# Fitting a minibinder to an archaeal adenine methyltransferase

A phenylalanine on a beta strand marked this site, its ring lying among leucines and valines, with charged loops nearby. It belonged to our target, an adenine methyltransferase from a Candidatus Pacearchaeota archaeon.

Target sequence: MKKERPEHGYWIIPPEIYNYLNKEFDFKFDPCPNPRPKEFNGLEVDWKKSNWVNPPFWAGITAWVRKALAEQEKGNSSVLILPLDNWVRLLLDAKAEVRVVGSHEWLHTKDGSRRKAPRPSFLFILRSSPKDIVETNGGK

The starting binder, 67 residues with three helices: QSRKARAARRLLEEALAMNRELQALLRGEPPGPPTDDDVDTSPDVDEDHPLVVDFYDWVDREAKAIQ

Modelled complex:
Amino acid sequence: MKKERPEHGYWIIPPEIYNYLNKEFDFKFDPCPNPRPKEFNGLEVDWKKSNWVNPPFWAGITAWVRKALAEQEKGNSSVLILPLDNWVRLLLDAKAEVRVVGSHEWLHTKDGSRRKAPRPSFLFILRSSPKDIVETNGGK
Amino acid sequence: QSRKARAARRLLEEALAMNRELQALLRGEPPGPPTDDDVDTSPDVDEDHPLVVDFYDWVDREAKAIQ
Repeated sequence: MKKERPEHGYWIIPPEIYNYLNKEFDFKFDPCPNPRPKEFNGLEVDWKKSNWVNPPFWAGITAWVRKALAEQEKGNSSVLILPLDNWVRLLLDAKAEVRVVGSHEWLHTKDGSRRKAPRPSFLFILRSSPKDIVETNGGK
Repeated sequence: QSRKARAARRLLEEALAMNRELQALLRGEPPGPPTDDDVDTSPDVDEDHPLVVDFYDWVDREAKAIQ
């Protein structure tokens, strides 16, 4: 698919990549689940201690970035997966750690098909404090 | 690593500047002052345009070289 569509909310990062990150970050909440549950809006709820944020790209990624920054001020960390666009400046100004993902596949939750992401992705890591980053999961 | 993180930040800063110029070109507008950070350009751009494809290919190659 060449363009992002409303139904792209069925695309997730492949489990092998997610599981690798989850070993490091121990995610407790996903405010942008794909598919999204009926009447659920992750912008309007409190997040948890460690958050995985794969927002809908068609629906204003900047709002999700600002929400993640607000959650960081409350002591909640987040890892966002985003392509390049203007919202990245907000994250760089906030001193987010950056990791490259580059080209990768998206996994369709309905049929298990995979497609190459049309834009390379980056991870943006918003830590709440240094001692919270690996406190529960890095002990061994 | 810290070195890889710094390289990724430099790539993003360079790529953002190039993307702003490319998007203005594709919209037929002169280069102007920087737009607000909360302007999402993705829905307004033909991602199939050859220059857009070439730009993302360059970003991907540079990102892979950091990894």

Nobody measured binding here; every structure and outcome was a computed prediction.

At the start, the binder's first helix laid Leu12 against that phenylalanine, Phe122, and the target's Val88, Leu92, Val98 and Phe124. Its acidic second helix faced target Arg66 and Arg89, the following loop met target Asp85, and its third helix crossed target Pro120 and Val100. A script chose the substitutions, and each mutant was compared with the incumbent, the best design so far.

## 1. Positions 12, 38, 56 and 67

Glutamate in place of Leu12, histidine in place of both Asp38 and Tyr56, and methionine in place of Gln67 gave a large predicted loss. The mutant could not be placed reliably. Burying a charge beside target Phe122 was a plausible cause, although the salt bridge from binder Asp38 to target Arg66 was also at stake.

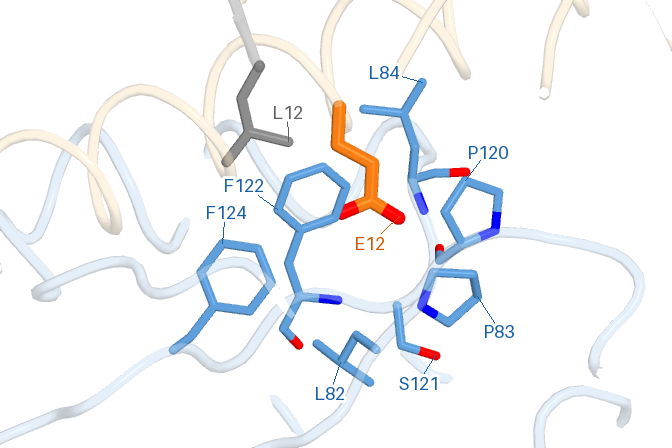
Glutamate (orange) in place of Leu12 (gray), overlaid on the incumbent's pose, with target Leu84, Phe122 and Phe124 in blue. Each close-up shows one of several predicted models, with close polar atoms joined by dashes; the description keeps to bonds found in a majority of the models.

## 2. Positions 36 and 42

Glutamate in place of Asp36, with aspartate in place of Ser42, was predicted to impair binding severely. No trustworthy pose emerged. Binder Asp36 had only grazed the target, but the loop serine had hydrogen-bonded to target Asp85 and Arg119. An aspartate there may have been repelled by Asp85.

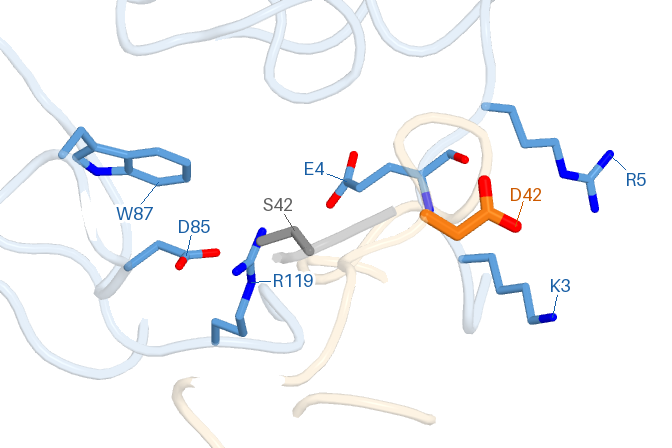
Aspartate in place of Ser42, overlaid on the incumbent's pose, near target Asp85, Trp87 and Arg119.

## 3. Positions 12 and 13

Alanine in place of Leu12 and proline in place of Glu13 brought a large predicted loss, and left the binder's position uncertain. Alanine removed most of the side chain that had reached the hydrophobic patch, while proline, lacking an amide hydrogen, could have disrupted the first helix. Either might have sufficed.

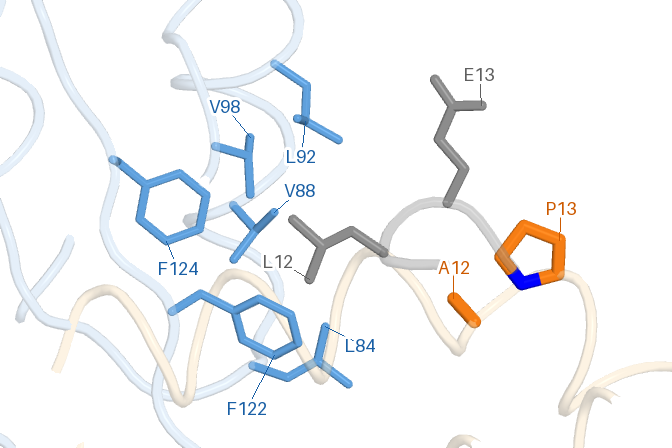
Alanine in place of Leu12 and proline in place of Glu13, overlaid on the incumbent's pose, facing target Leu92 and Phe122.

## 4. Positions 11 and 56

With threonine in place of Leu11 and phenylalanine in place of Tyr56, the predicted loss was again large, with no dependable pose. The leucine had rested on target Phe122, and the tyrosine on target Arg119 and Pro120. Threonine, smaller and less suited to helices, may have weakened the packing, but tyrosine's missing hydroxyl could also have mattered.

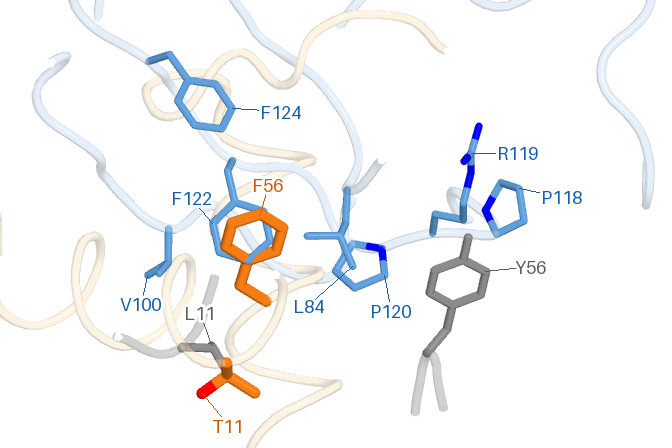
Phenylalanine in place of Tyr56 and threonine in place of Leu11, overlaid on the incumbent's pose, beside target Arg119, Pro120 and Phe122.

## 5. Positions 9 and 60

Glutamate in place of Arg9 and tyrosine in place of Asp60 probably amounted to a predicted loss. The glutamate still touched target Leu92 but lacked arginine's hydrogen bond to its backbone. On the third helix, tyrosine traded a bond to the backbone of target Ser103 for bonds at Ala117 and Arg119, and packed more widely. These mixed changes left the cause unclear.

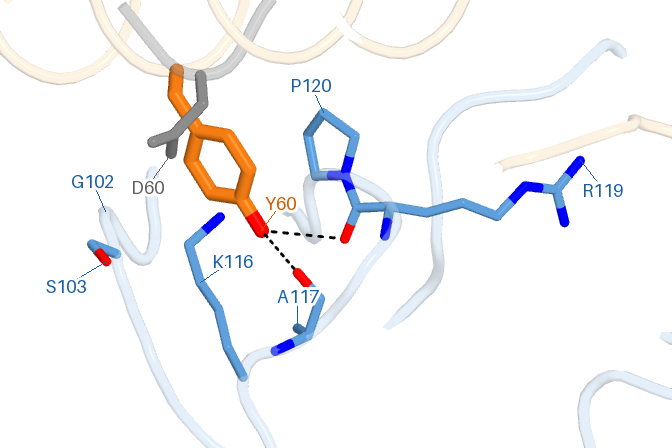
Tyrosine in place of Asp60, among target Ser103, Ala117, Arg119 and Pro120.

## 6. Positions 13 and 62

Arginine in place of both Glu13 and Glu62 was predicted to improve binding, and this mutant became the incumbent. Binder position 13 still only brushed target Leu92, and position 62 had no lasting partner, so direct contacts explained little. Around the second helix, binder Thr35 gained a backbone hydrogen bond to target Arg89, and binder Asp40 left target Trp87 and Asp85, perhaps easing repulsion between the acids.

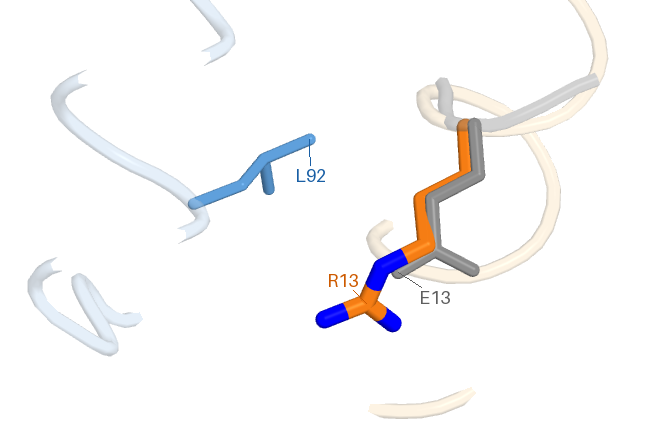
Arginine in place of Glu13, next to target Leu92.

## 7. Positions 39 and 64

Isoleucine in place of Val39 and arginine in place of Lys64 yielded a predicted gain, and both were carried forward. Like valine, the second-helix isoleucine lay against target Arg89 and Leu90 and bonded through its backbone to target Thr62. The arginine gave up lysine's contact with target Ser103. Isoleucine may have filled its space better, though no new contact showed it.

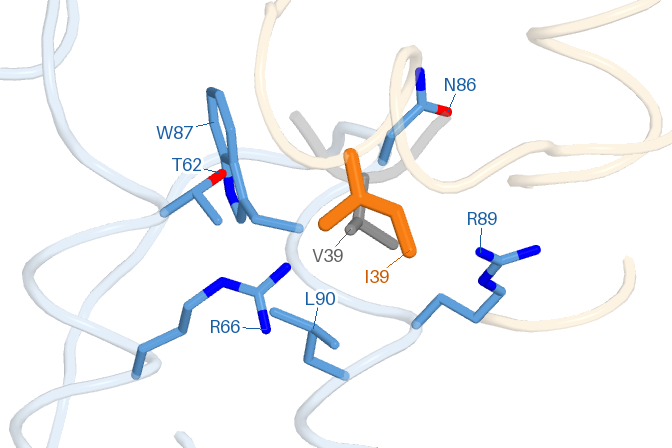
Isoleucine in place of Val39, with target Thr62, Arg89 and Leu90.

## 8. Position 43

Glycine in place of Pro43 left predicted binding about the same, and the incumbent stayed. The loop proline had made no consistent contact, and glycine merely skimmed target Asp85. Elsewhere, binder Leu16 came away from target Arg89.

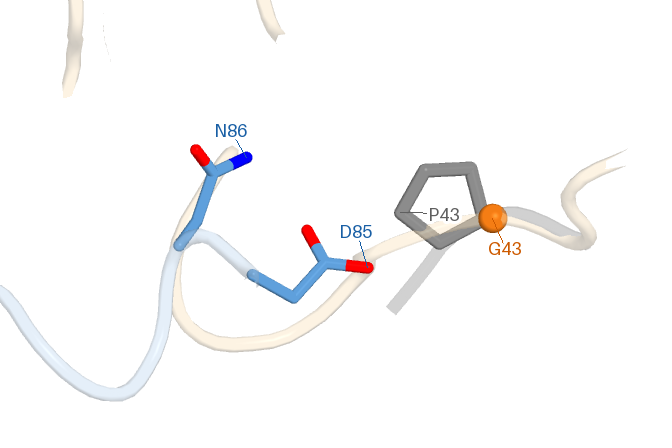
Glycine in place of Pro43, near target Asp85 and Asn86.

## 9. Positions 40, 43, 48 and 52

Glycine in place of Pro43 returned alongside glutamate in place of Asp40, serine in place of Asp48 and phenylalanine in place of Val52. The result was a predicted gain and a new incumbent. The glutamate kept the salt bridge to target Arg66, while binder positions 48 and 52 stayed off the interface. The glycine backbone now hydrogen-bonded to target Asp85, as did binder Asn19 and Gln23, although binder Ser42 lost its bond there. Asn19 also reached target Asn86. This polar network may have helped, but glycine alone had not been enough.

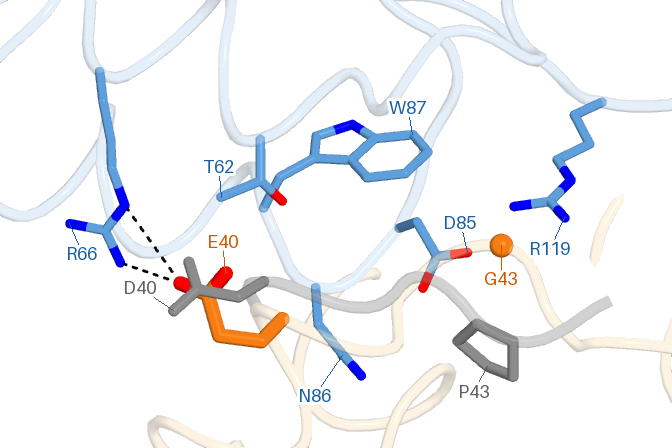
Glutamate in place of Asp40 and glycine in place of Pro43, with target Arg66, Asp85 and Asn86.

## 10. Positions 13 and 39

Glutamate in place of Arg13 and valine in place of Ile39, both reversions, made no appreciable predicted difference and were not kept. The glutamate sat more loosely on target Leu92. Valine retained the backbone bond to target Thr62 and exchanged packing against Arg89 for Trp87. Apparently neither earlier substitution was essential in this setting.

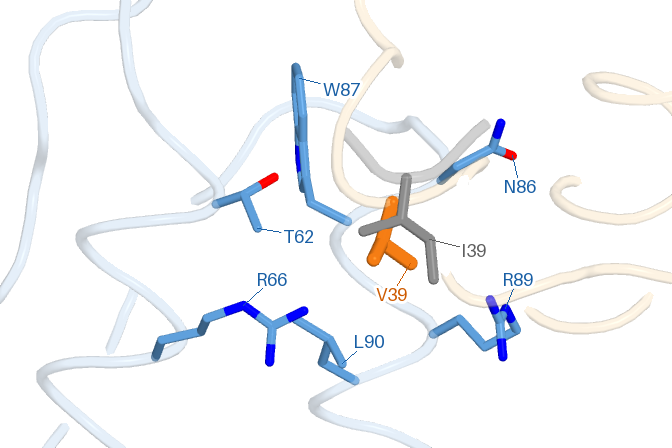
Valine in place of Ile39, among target Thr62, Asn86, Trp87 and Leu90.

## 11. Positions 5 and 55

Lysine in place of Ala5 and glutamine in place of Phe55 were predicted to impair binding sharply. The first-helix lysine formed a salt bridge with target Glu97, but glutamine hardly reached target Leu84, where the third helix had rested its phenylalanine. Binder Asn19 lost its hydrogen bonds, and binder Asp36 its bridge to target Arg89. The new charge pair seemingly could not repay those losses.

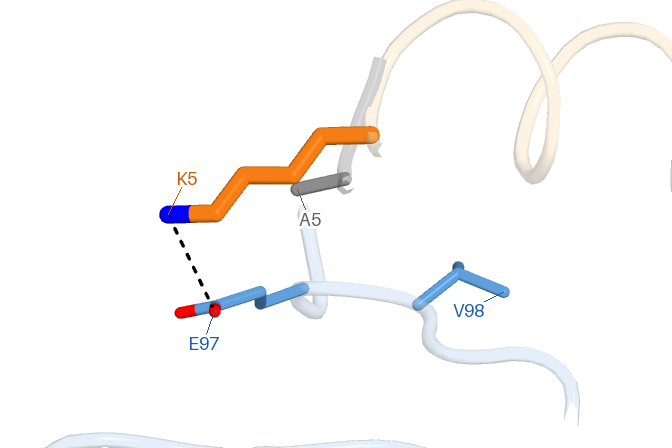
Lysine in place of Ala5, beside target Glu97 and Val98.

## 12. Positions 9 and 42

From tryptophan in place of Arg9 and leucine in place of Ser42 came a large predicted loss. Tryptophan leaned on target Leu92 without arginine's bonds to the backbone there and at Ala96. Leucine, having no hydroxyl, forfeited serine's bonds to the backbone of target Asn86 and Trp87, and binder Gln23 let go of target Asp85. Hydrophobic bulk appeared to be a poor substitute for these polar contacts.

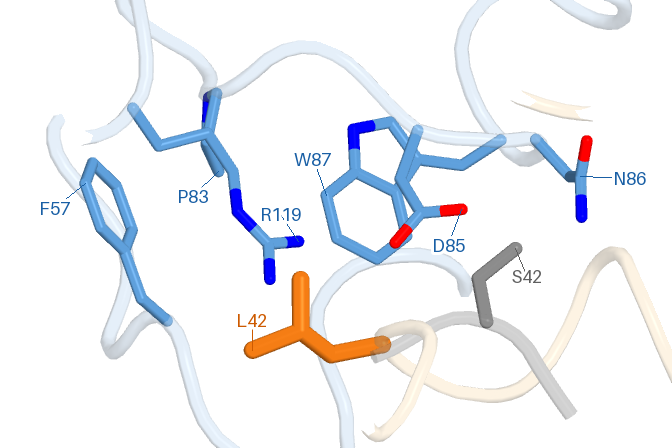
Leucine in place of Ser42, against target Asp85, Trp87 and Arg119.

## 13. Positions 11 and 39

Isoleucine in place of Leu11, paired with serine in place of Ile39, produced a steep predicted loss. Although as large as leucine, isoleucine no longer held target Phe122. Serine only grazed target Trp87, losing the bond to Thr62 and the packing against Asn86, Arg89 and Leu90. Shape may have mattered at the first position, and nonpolar bulk at the second.

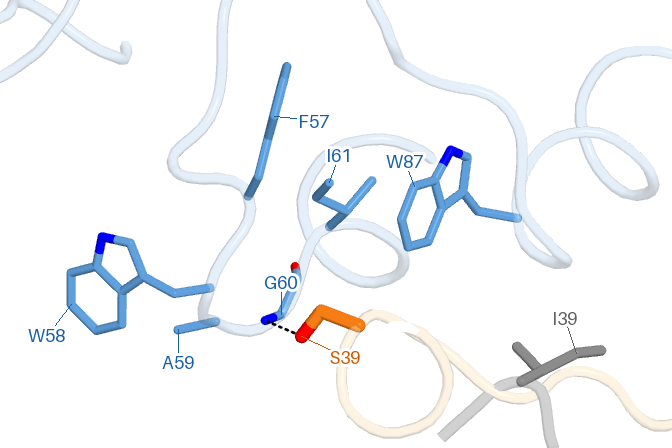
Serine in place of Ile39, with the incumbent overlaid on the mutant's pose, near target Trp58, Ile61 and Trp87.

## 14. Position 12

Methionine in place of Leu12 was predicted to improve binding, and the mutant took over as incumbent. Methionine kept all of leucine's hydrophobic partners and added target Leu84. Binder Ala63 also reached target Phe122, while binder Gln67 lost a bond to the backbone of target Val100. Here one substitution earned the credit, presumably because a longer, flexible, nonpolar chain followed the patch more closely.

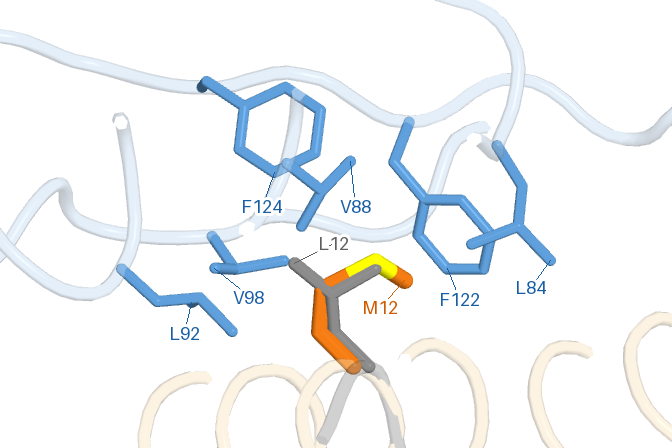
Methionine in place of Leu12, among target Leu84, Val88, Leu92, Val98, Phe122 and Phe124.

## 15. Positions 12, 40, 56 and 67

This mutant carried tyrosine in place of Met12, asparagine in place of Glu40, lysine in place of Tyr56 and histidine in place of Gln67. The predicted loss was large, and no convincing complex formed. A rigid ring may have crowded the hydrophobic patch, asparagine could not keep the salt bridge to target Arg66, and lysine risked repelling target Arg119. The blame could not be divided.

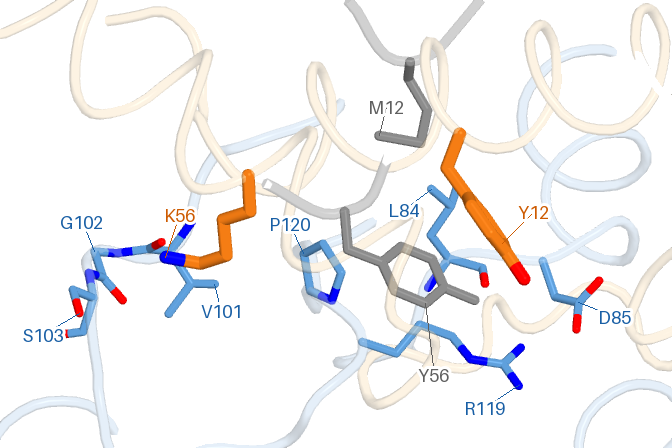
Tyrosine in place of Met12 and lysine in place of Tyr56, overlaid on the incumbent's pose, near target Leu84, Arg119 and Pro120.

## 16. Position 63

Valine in place of Ala63 was predicted to leave binding essentially unchanged, so alanine remained. From the third helix, valine still met target Val100 and Phe122 and added Gly102, while binder Ser42 slipped off target Asp85. There seemed to be room for a little more bulk, but no reward.

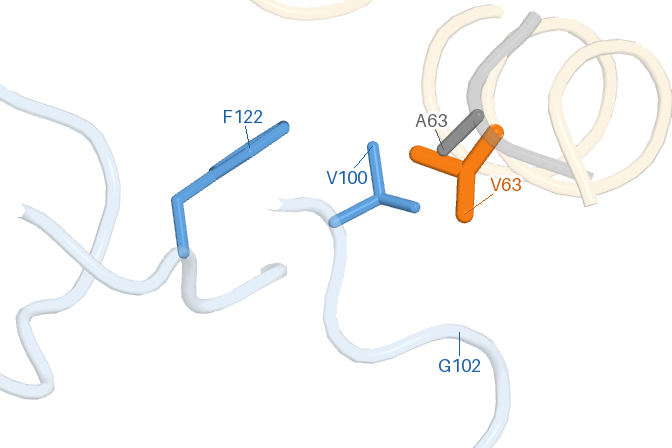
Valine in place of Ala63, with target Val100, Gly102 and Phe122.

## 17. Positions 16 and 63

Tyrosine in place of Leu16 and leucine in place of Ala63 were predicted to impair binding greatly. Tyrosine kept the contacts with target Asn86, Val88 and Arg89, and leucine extended to target Val98. However, binder Ala8 and Arg9 lost that valine, and binder Leu11 lost target Phe122. Despite new contacts elsewhere, the added bulk may have pried part of the first helix away.

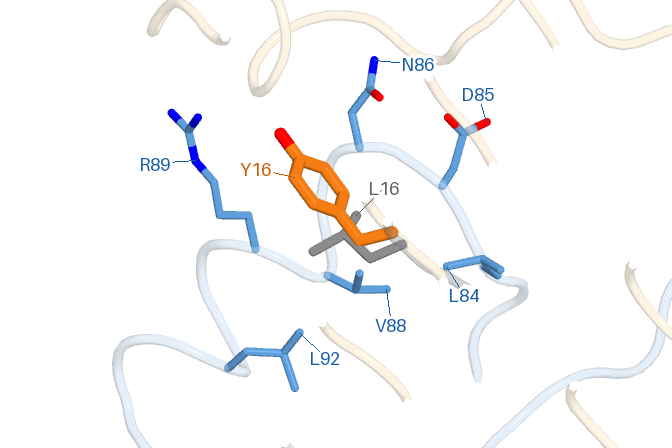
Tyrosine in place of Leu16, against target Asn86, Val88 and Arg89.

## 18. Position 9

Histidine in place of Arg9 brought neither a predicted gain nor a loss, and the incumbent held. Arginine had bonded to the backbone of target Ala96 and rested on Val98, whereas histidine touched them only lightly. Those contacts thus looked dispensable, which cast suspicion on the partner substitutions in mutants 5 and 12.

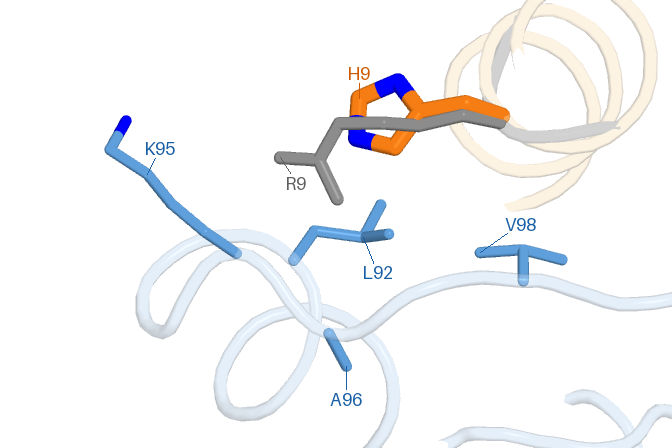
Histidine in place of Arg9, near target Leu92, Ala96 and Val98.

## What the target wanted

The best design was mutant 14, which also carried the substitutions of mutants 6, 7 and 9. It showed a large predicted gain over the start, with a confidently modelled interface.

Its sequence: QSRKARAARRLMREALAMNRELQALLRGEPPGPPTDDDIETSGDVDESHPLFVDFYDWVDRRARAIQ

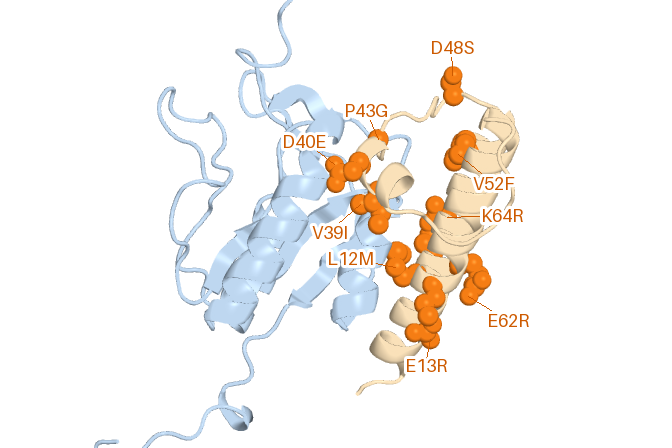
The whole final complex, with the target pale blue, the binder pale orange and the side chains that differed from the start as orange spheres.

The predictions favored a flexible, nonpolar side chain at binder position 12, with methionine ahead of leucine on the patch around target Phe122. Binder Leu11, Leu16, Phe55 and Tyr56 supplied the surrounding packing, although each was only ever changed alongside other positions. Alanine or valine suited binder position 63, and isoleucine or valine position 39.

At the polar rim, the favored design offered hydrogen bonds from binder Asn19, Gln23, Ser42 and Gly43 to the target's Asp85 to Trp87 stretch. Acids at binder positions 36, 40 and 47 paired with target Arg89, Arg66 and Arg119, respectively.

The predictions disfavored mutants with a charge, a tiny side chain or a ring at binder position 12, aspartate or leucine at 42, polar residues at 39 or 55, extra bulk at both 16 and 63, or proline within the first helix. Each of those warnings came from combined substitutions, so each remained an inference.